Antibody substitutions against Filament-A precursor from Prevotella

A histidine stands where a helix gives way to a loop on Filament-A precursor from Prevotella, at one end of a largely helical site that mixes hydrophobic and charged residues. The binder is an antibody Fv. The structures and effects described here come from a structural model and, however plausible, remain unverified predictions.

Target sequence, possibly one domain of the protein: MKTIIESLLELADISDNNNRIKLYKGMAQKLRDATKEVQFHLMECFYSNLCGLMAHSEMGRTEYKKVNQLLEHFHNILVK

Starting design: VH: QVQLQESGPGLVAPSQSLSITCTVSGFSLTSYGVNWVRQPPGKGLEWLGMIKGSGATLYNSALKSRLSISKDNSKSQVFLKMNSLHTDDTARYYCARGLDLTMDYWGQGTTLTVSS VL: DIVLTQSPASLSASVGETVTITCRASGNLNLNVAWYQQKQGKSPQLLVYYLEYLADGVPSRFSGSGSGTQYSLKINSLQPEDFGSYYCQHANTASVTFGGGTKLEIK

A model of the two together, with the target as the first chain:
């Protein structure tokens, strides 16, 4: 969980899109403030949202790679 | 300043094909996707499809067999082509700049009337 | 394919009132809802993205909320410039979908 929150904040630091910066910071804050049970449900939602972003957004190469790495991490946690 | 402007034939007969051009300025077509959305008179918005900066396309599944979206990056133009027109295709056609999962800048739209 | 159903289809209200427009979905939208305003004879304009974030220049009297299959746009203290049509929107990896719209008229 802490690694996911840190990765979202790092994405906020490297993104050149103000809307995505707000989104990444918002995701990190919601995960930080949630209980363990709520965190799992938020991660399911955020996984879906990040997949949608990958399909529609124009990201720089660094941001794209980091989102892919984050999606792999989400998947590993959500699979169990 | 970001601008999009649609241009099309205005009036077309049924069974013919439509070609509408979206000319953009203030941004690069390699950096932003462009969506096509239509609105029949007095009705709501219907997404038709989009083309990404990469050239990859997504289409409304109900219309996919009749639609083609392409672009010329050097001319800052996006093209919508639709075959086998019906009177139900009468609408105002918009192009809109994609911003993530949304559309932040819209053209003024161009009206297509499909009539005998 | 996800279907978005807006209610009410039309609404009359006075300046200064608070109104709520609802968007109901046939499947989970995972908080990813945008709202657009379309004034008569004009193009749509983005108001809200990702459930709750206001687009640049949108006044704080607009707010979005919801979860799962039900979402709302709230407009506090209506102003004359707020009359027009409102559309909810969702996008997933394959498609973009709009609600049927809600027309907000002056009473």
């Amino acid at each position: 969980m802490k690694t996911i929150i840190e990765s979202l904040l790092e994405l906020a630091d490297i993104s050149d899109n103000n809307n995505r910066i707000k989104l990444y910071k918002g995701m990190a804050q919601k995960l930080r403030d949630a209980t363990k049970e709520v965190q799992f449900h938020l991660m399911e939602c955020f996984y879906s949202n990040l997949c949608g972003l990958m399909a529609h957004s124009e990201m720089g190469r660094t941001e794209y790679k980091k989102v892919n790495q984050l999606l792999e991490h989400f998947h590993n946690i959500l699979v169990k | 300043q970001v601008q999009l402007q649609e241009s099309g034939p205005g009036l077309v007969a049924p069974s013919q094909s439509l070609s509408i051009t979206c000319t953009v300025s203030g941004f690069s077509l390699t950096s932003y996707g462009v969506n096509w959305v239509r609105q029949p008179p007095g009705k709501g918005l219907e997404w038709l499809g989009m083309i990404k900066g990469s050239g990859a396309t997504l289409y409304n599944s109900a219309l996919k067999s009749r639609l083609s979206i392409s672009k010329d990056n050097s001319k800052s133009q996006v093209f919508l082509k639709m075959n086998s027109l019906h009177t139900d295709d009468t609408a105002r056609y918009y192009c809109a700049r994609g911003l993530d999962l949304t559309m932040d800048y819209w053209g003024q739209g161009t009206t297509l009337t499909v009539s005998s | 394919d996800i279907v978005l159903t807006q209610s009410p289809a039309s609404l009359s209200a006075s300046v200064g009132e608070t109104v709520t427009i609802t968007c109901r979905a046939s499947g989970n939208l995972n908080l990813n809802v945008a709202w657009y305003q379309q004034k008569q004879g004009k193009s749509p304009q983005l108001l809200v993205y990702y459930l709750e974030y206001l687009a640049d220049g949108v006044p704080s009297r607009f707010s979005g909320s919801g979860s799962g299959t039900q979402y709302s746009l709230k407009i506090n203290s209506l102003q004359p410039e707020d009359f027009g049509s409102y559309y909810c929107q969702h996008a997933n990896t394959a498609s973009v979908t709009f609600g049927g719209g809600t027309k907000l008229e002056i009473k």

Binder residues are marked HC for heavy chain or LC for light chain, and unmarked residues belong to the target. Numbering is sequential along each chain. Each candidate is made from, and compared with, the working design, meaning the best so far.

In the starting design, the heavy chain meets Arg20 and the stretch from Gly52 to Glu58. The light chain covers the helical surface around Leu23, Cys45 and Asn49, and also reaches His56.

Glutamine in place of HC Asp100, in CDR-H3, ranks far lower. The aspartate forms a salt bridge with Arg20, hydrogen-bonds to Ser57 and rests against Leu53. With glutamine, the model cannot place the antibody reliably. A longer, neutral side chain cannot supply the salt bridge, which suggests that this compact acid anchors the complex.

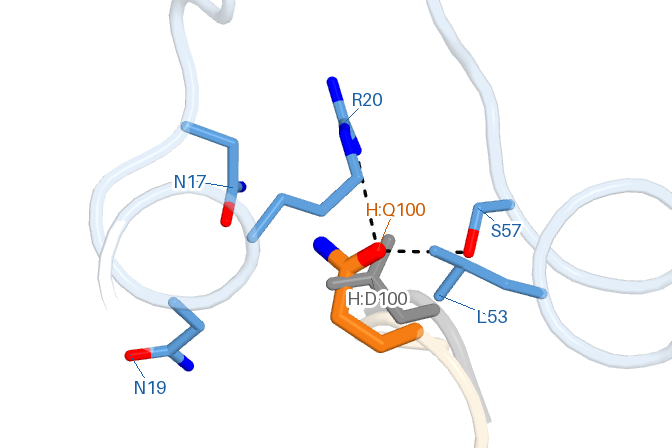
Glutamine (new side chain, orange) in place of HC Asp100 (old, gray), with target residues including Arg20, Leu53 and Ser57 in blue. Dashes in these pictures mark polar contacts in a single prediction; the text counts only contacts that most of the models share.

Glutamate in place of HC Gly53, in CDR-H2, is expected to reduce affinity. The glycine backbone hydrogen-bonds to Glu58, whereas the glutamate loses that bond and presses its negative charge against the same acidic residue. Repulsion is a likely cause. Contacts also shift elsewhere, with LC Asn30 giving up its bonds to Ser48 and Asn49.

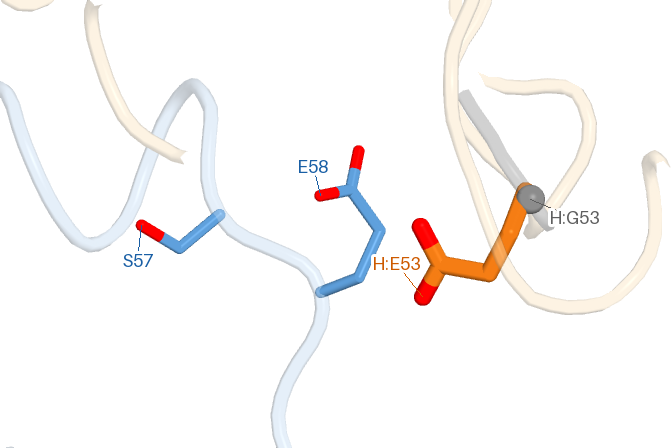
Glutamate in place of HC Gly53, with Ser57 and Glu58.

A candidate with aspartate in place of HC Ser31, serine in place of HC Asp100, methionine in place of LC Tyr49 and asparagine in place of LC Tyr53 is computed to be strongly unfavorable. No dependable binding arrangement emerges. HC Ser31 in CDR-H1 and LC Tyr53 in CDR-L2 only graze the target beforehand, while the framework residue LC Tyr49 bonds to Asn19. Removing the acid opposite Arg20 could be enough to explain the result, although the other substitutions may contribute.

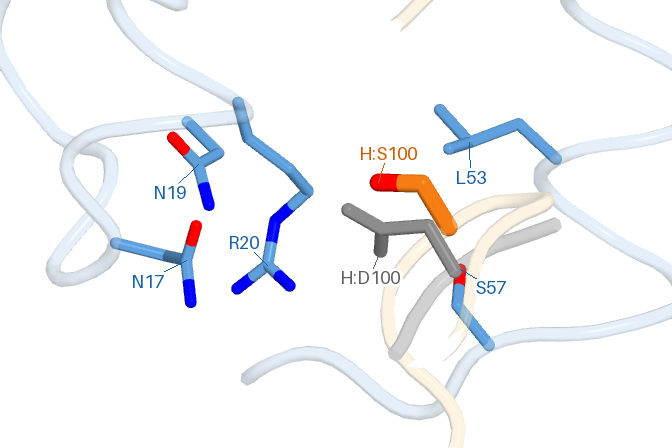
Serine in place of HC Asp100, with Arg20, Leu53 and Ser57.

With asparagine in place of HC Gly33, aspartate in place of HC Leu58, glutamine in place of HC Leu99 and phenylalanine in place of LC Tyr49, the design ranks lower. The asparagine adds a hydrogen bond from CDR-H1 to the His56 backbone. The aspartate in CDR-H2 loses a faint touch on His56, and the glutamine in CDR-H3 stays peripheral. Phenylalanine still lies against Asn19 but has no hydroxyl to bond with it. The cost cannot be assigned to any one change.

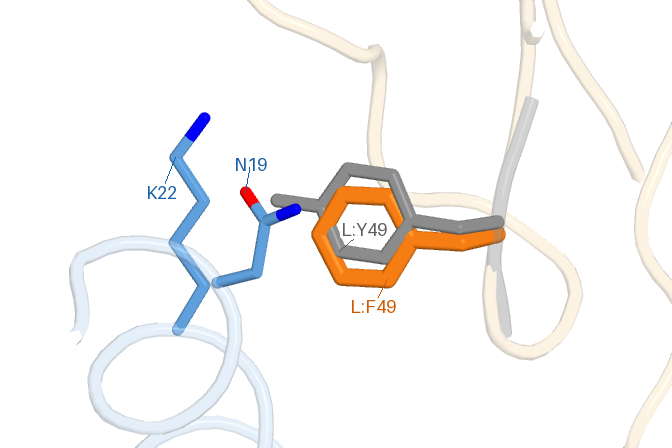
Phenylalanine in place of LC Tyr49, with Asn19 and Lys22.

Valine in place of LC Leu54, in CDR-L2, leaves the ranking about the same. Leucine only brushes Lys22 and valine makes no lasting contact, while neighboring LC Tyr53 settles against that lysine. The position seems too marginal for the trim to matter, and the starting design remains the working design.

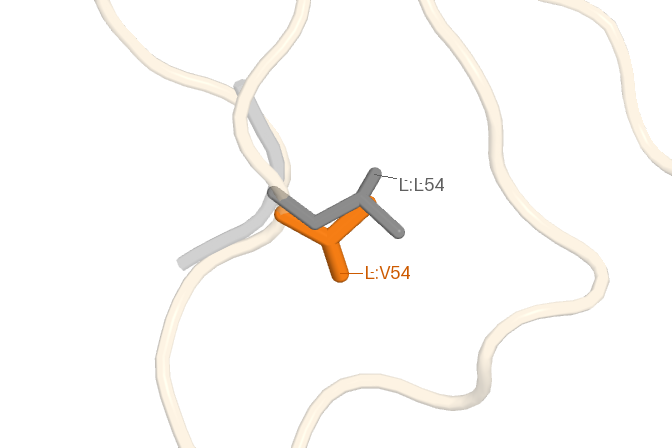
Valine in place of LC Leu54, with no target residue near enough to draw.

Arginine in place of HC Lys52, in CDR-H2, is expected to enhance affinity. Lysine hydrogen-bonds to the Ala55 backbone. Arginine bonds to the backbones of Met54, Ala55 and Ser57, lies against Ala55 and forms a salt bridge with Glu58. Its broad guanidinium group probably suits a helix end, where exposed carbonyls await donors, here with an acid close by. LC Leu31 also gains contact with Cys45, and LC Tyr53 with Lys22. The arginine joins the working design.

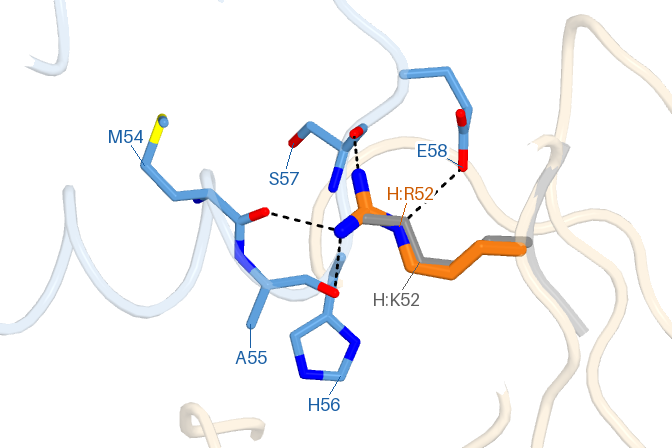
Arginine in place of HC Lys52, with the stretch from Met54 to Glu58.

Combining asparagine in place of HC Gly33, leucine in place of HC Arg52, glutamate in place of HC Asp100 and asparagine in place of HC Leu101 ranks far lower. The model finds no convincing complex. Leucine cannot reproduce the arginine's polar bonds, glutamate carries its charge farther out than aspartate, and asparagine removes the CDR-H3 leucine that lies across Gly52, Leu53 and His56. These changes come together, so glutamate's own effect is unknown.

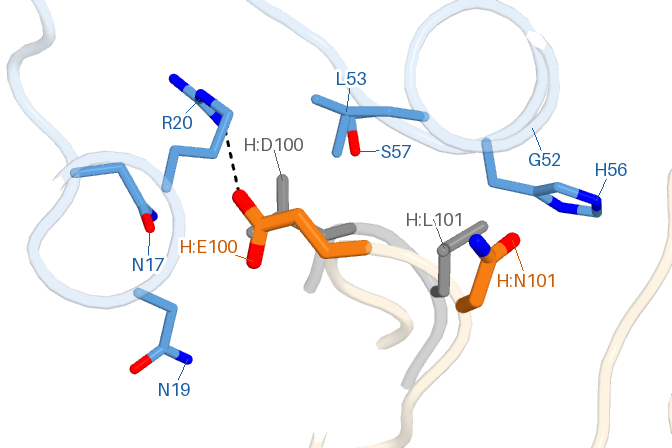
Glutamate in place of HC Asp100 and asparagine in place of HC Leu101, with Arg20, Leu53, His56 and Ser57.

Histidine in place of LC Tyr53 is computed to be unfavorable. Both rings rest against Lys22, so the contacts do not explain the difference. The larger tyrosine may simply cover the lysine's hydrocarbon stem better.

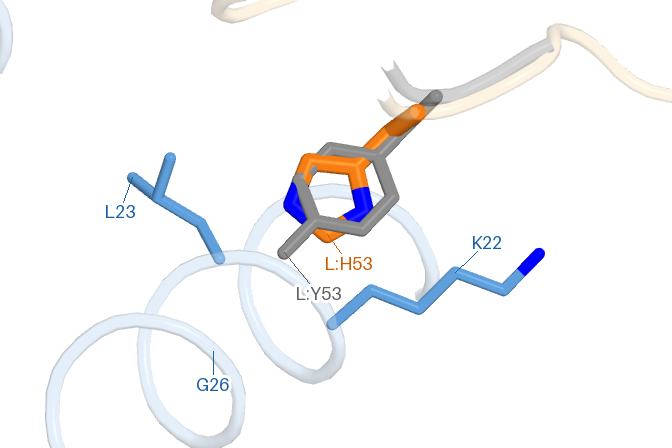
Histidine in place of LC Tyr53, with Lys22, Leu23 and Gly26.

Tyrosine in place of LC Asn30, in CDR-L1, ranks higher. Asparagine sits against Cys45 and Ser48, bonding to Ser48 through its side chain and to Asn49 through its backbone. Tyrosine keeps the packing without those bonds, and LC Tyr50 trades a hydrogen bond to Asn49 for contact with Phe46. Broad aromatic coverage appears to be worth more on this helix face than the lost polar contacts. The tyrosine is carried forward.

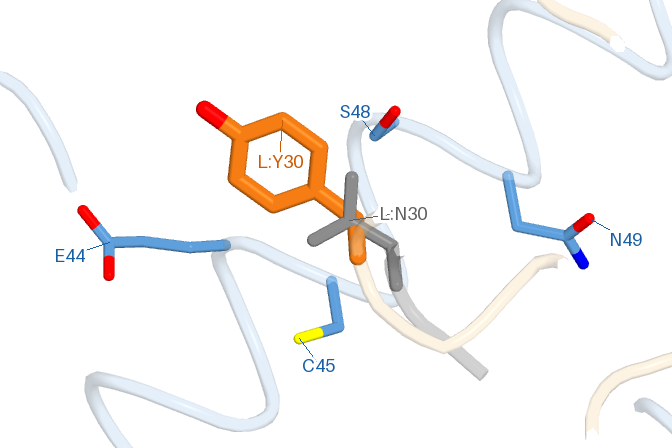
Tyrosine in place of LC Asn30, with Cys45, Ser48 and Asn49.

Lysine in place of HC Gly98, in CDR-H3, is computed to be roughly neutral. Glycine has no regular contact, while lysine reaches His56 and hydrogen-bonds to it. The cost of ordering and desolvating a flexible, charged side chain may cancel the gain. The working design keeps glycine.

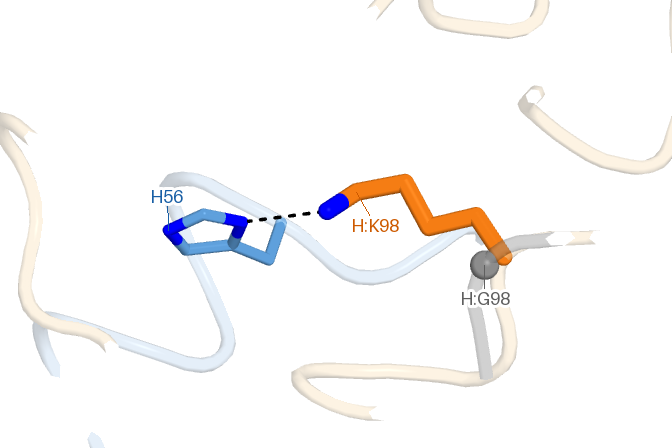
Lysine in place of HC Gly98, with His56.

Valine in place of LC Tyr30 is expected to reduce affinity. Valine touches Cys45 and Phe46, where tyrosine covers Cys45 and Ser48. Its neighbors rearrange, with LC Leu31 moving from Cys45 to Leu23 and Met27, and LC Tyr50 leaving Phe46. Hydrophobic character alone seems insufficient here, and the ring's size probably matters.

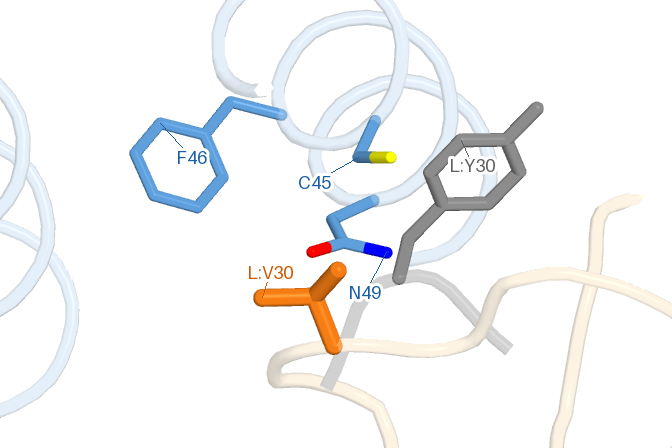
Valine in place of LC Tyr30, with Cys45, Phe46 and Asn49, the old binder overlaid on the new pose.

Histidine in place of HC Arg52, phenylalanine in place of LC Tyr30, histidine in place of LC Ala91 and phenylalanine in place of LC Thr93 are together computed to be strongly unfavorable. The antibody's placement becomes uncertain. Histidine lacks the arginine's reach and dependable charge. The rings added to CDR-L3 may also crowd the target, since the alanine skims His56 and the threonine already meets Cys51 and Ala55. Little can be inferred about the lost tyrosine hydroxyl.

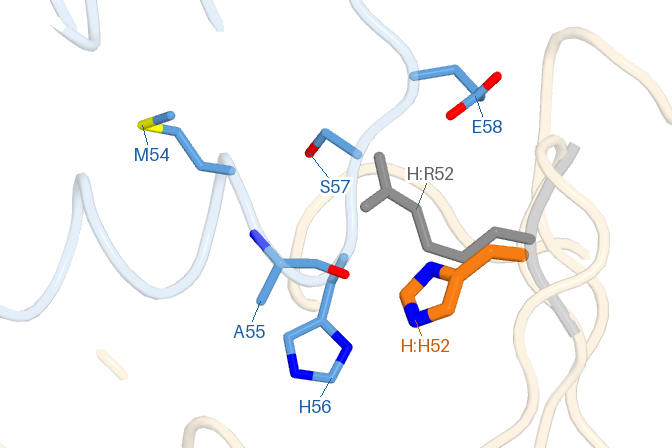
Histidine in place of HC Arg52, with the stretch from Met54 to Glu58.

A candidate carrying arginine in place of HC Ser54, aspartate in place of LC Leu31, asparagine in place of LC Tyr50 and histidine in place of LC Tyr53 ranks far lower. The arginine in CDR-H2 only grazes Glu58, as serine does. The aspartate in CDR-L1 and the histidine loosen contact with Cys45 and Lys22, respectively. The asparagine in CDR-L2 keeps Leu23 and bonds to Asn49 but loses Phe46. Thinner packing across the helices is a plausible shared cause.

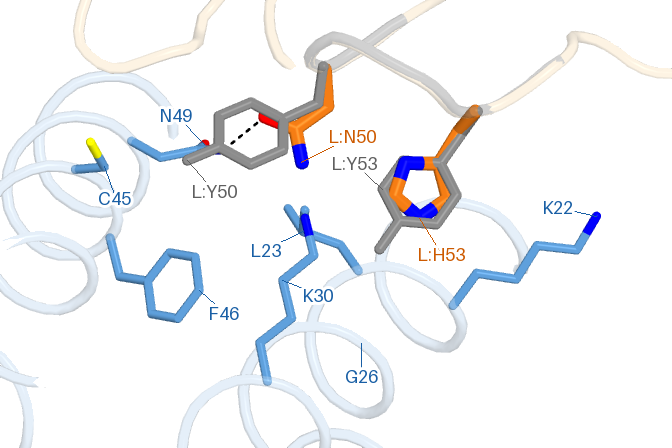
Asparagine in place of LC Tyr50 and histidine in place of LC Tyr53, with Lys22, Leu23, Phe46 and Asn49.

Proline in place of LC Ala94, in CDR-L3, is expected to reduce affinity sharply. Neither residue holds a contact with the target, but adjacent LC Thr93 comes away from Cys51 and Ala55. Proline's constrained backbone may reshape the loop, and new bonds from LC Tyr30 and LC Tyr50 to Asn49 do not compensate.

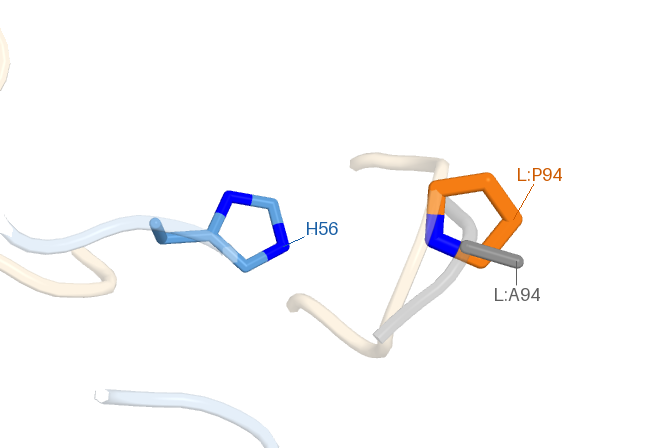
Proline in place of LC Ala94, with His56.

With alanine in place of HC Gly33, asparagine in place of HC Leu99, serine in place of HC Leu101 and phenylalanine in place of LC Leu31, the design ranks higher. Where LC Leu31 meets only Cys45, phenylalanine spreads over Leu23, Gly26, Met27, Lys30 and Phe46, and its backbone bonds to Asn49. The asparagine turns a faint touch on Asn17 into a hydrogen bond. The serine retains His56 but gives up Gly52 and Leu53, and the alanine, like glycine, just brushes Glu58. Filling the hydrophobic patch between the helices is an attractive explanation, though no candidate isolates it. All four substitutions enter the working design.

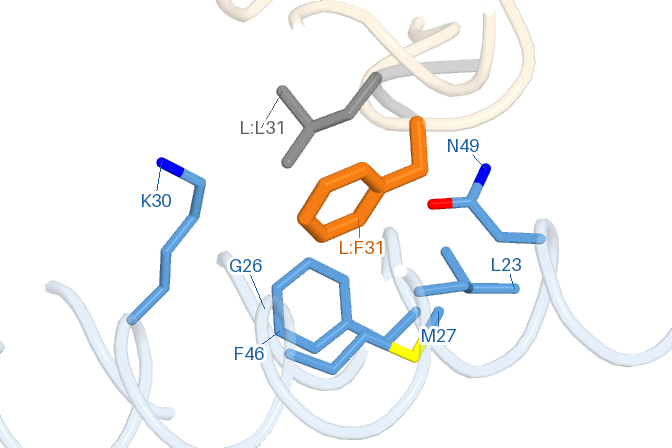
Phenylalanine in place of LC Leu31, with Leu23, Met27, Lys30 and Phe46, the old binder overlaid on the new pose.

The combination of histidine in place of HC Arg52, lysine in place of HC Gly53, glutamate in place of LC Phe31 and tryptophan in place of LC Tyr53 is computed to be strongly unfavorable. Histidine keeps only the arginine's bond to the Ser57 backbone. Lysine exchanges glycine's bond to Glu58 for packing there and a bond to the Met59 backbone. Glutamate leaves the hydrophobic patch for Cys45, and tryptophan shifts from Lys22 to Gly26. Both ends of the interface are disturbed, which probably outweighs a new salt bridge from LC Asp56 to Lys22.

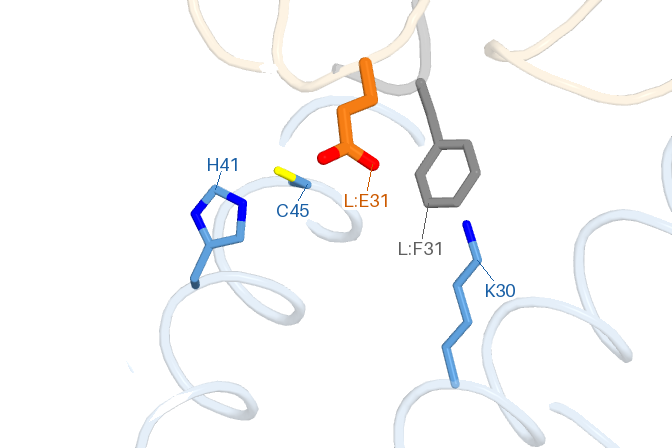
Glutamate in place of LC Phe31, with Lys30, His41 and Cys45, the old binder overlaid on the new pose.

Histidine in place of HC Ala33, leucine in place of HC Ser101, tryptophan in place of LC Asn32 and serine in place of LC Thr93 together rank far lower. Several contacts grow: histidine engages His56, leucine regains Gly52 and Leu53, and tryptophan in CDR-L1 extends beyond Asn49 to Leu23, Gly52 and Leu53. However, serine loses Cys51, and HC Asp100 loses its hydrogen bond to Ser57. Leucine at HC 101 is tolerated in earlier working designs, so crowding with the tryptophan is one possible reading.

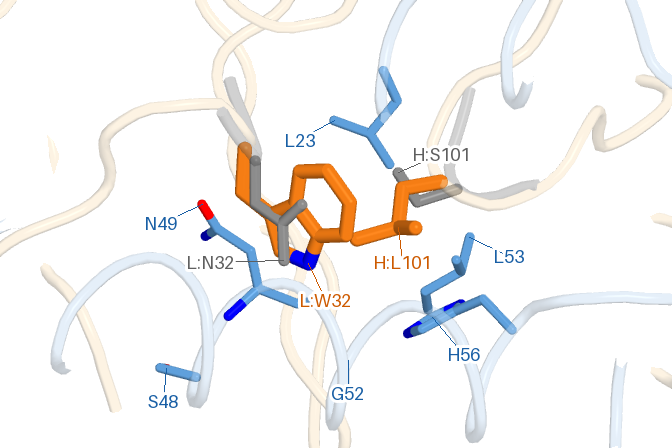
Tryptophan in place of LC Asn32 and leucine in place of HC Ser101, with Leu23, Asn49, Gly52, Leu53 and His56.

Isoleucine in place of LC Tyr49 leaves predicted affinity essentially unchanged. It keeps the packing on Asn19 without the hydrogen bond, and LC Tyr53 loses its bond to the Lys22 backbone. Those bonds appear to contribute little, and the working design retains tyrosine.

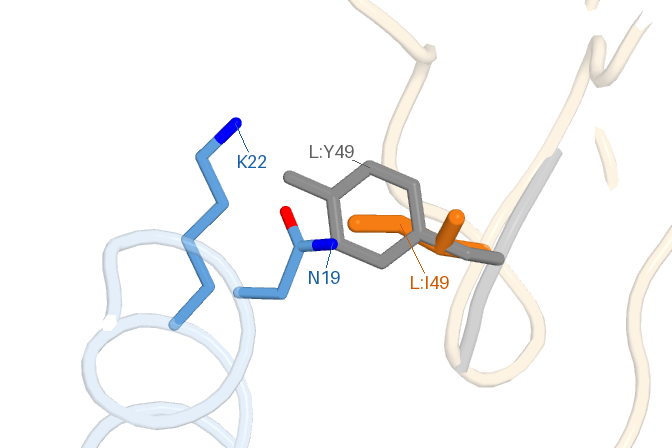
Isoleucine in place of LC Tyr49, with Asn19 and Lys22.

The best design overall carries HC Ala33, HC Arg52, HC Asn99, HC Ser101, LC Tyr30 and LC Phe31. It ranks far higher than the start, and its interface is modelled with confidence.

Final design: VH: QVQLQESGPGLVAPSQSLSITCTVSGFSLTSYAVNWVRQPPGKGLEWLGMIRGSGATLYNSALKSRLSISKDNSKSQVFLKMNSLHTDDTARYYCARGNDSTMDYWGQGTTLTVSS VL: DIVLTQSPASLSASVGETVTITCRASGNLYFNVAWYQQKQGKSPQLLVYYLEYLADGVPSRFSGSGSGTQYSLKINSLQPEDFGSYYCQHANTASVTFGGGTKLEIK

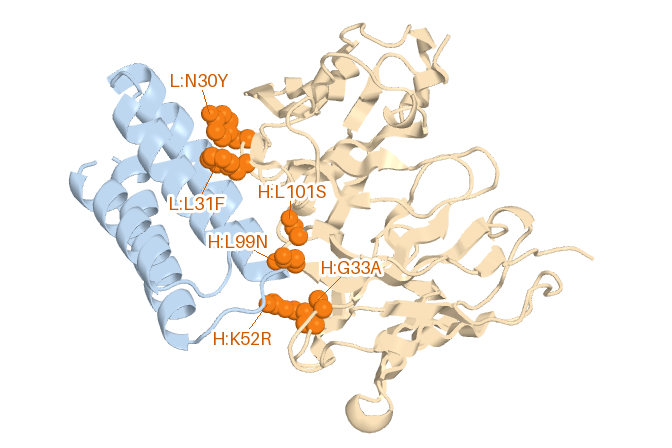
The final complex, with the target pale blue, the binder pale orange and side chains that differ from the start as orange spheres.

For this target, the predictions favor charged anchors on the heavy chain and aromatic coverage from the light chain. They support aspartate at HC 100 against Arg20 and Ser57, and arginine at HC 52 against Glu58 and the exposed backbone beside it, with glycine kept at HC 53. On the helices, they favor tyrosine at LC 30 over Cys45 and tyrosine at LC 53 on Lys22. Phenylalanine at LC 31, between Leu23, Met27 and Phe46, and tyrosine at LC 50 are supported only by combined substitutions. LC 49 and LC 54 tolerate the aliphatic replacements tried alone.

The predictions argue against neutralizing HC Asp100, placing an acid at HC 53 beside Glu58, shrinking the rings at LC 30 and LC 53, or putting proline at LC 94. Acids at LC 31 and added bulk at LC 32, LC 91 or LC 93 also warrant caution, though they appear only alongside other changes. Extra hydrogen bonds to His56 bring no computed gain in the candidates that add them.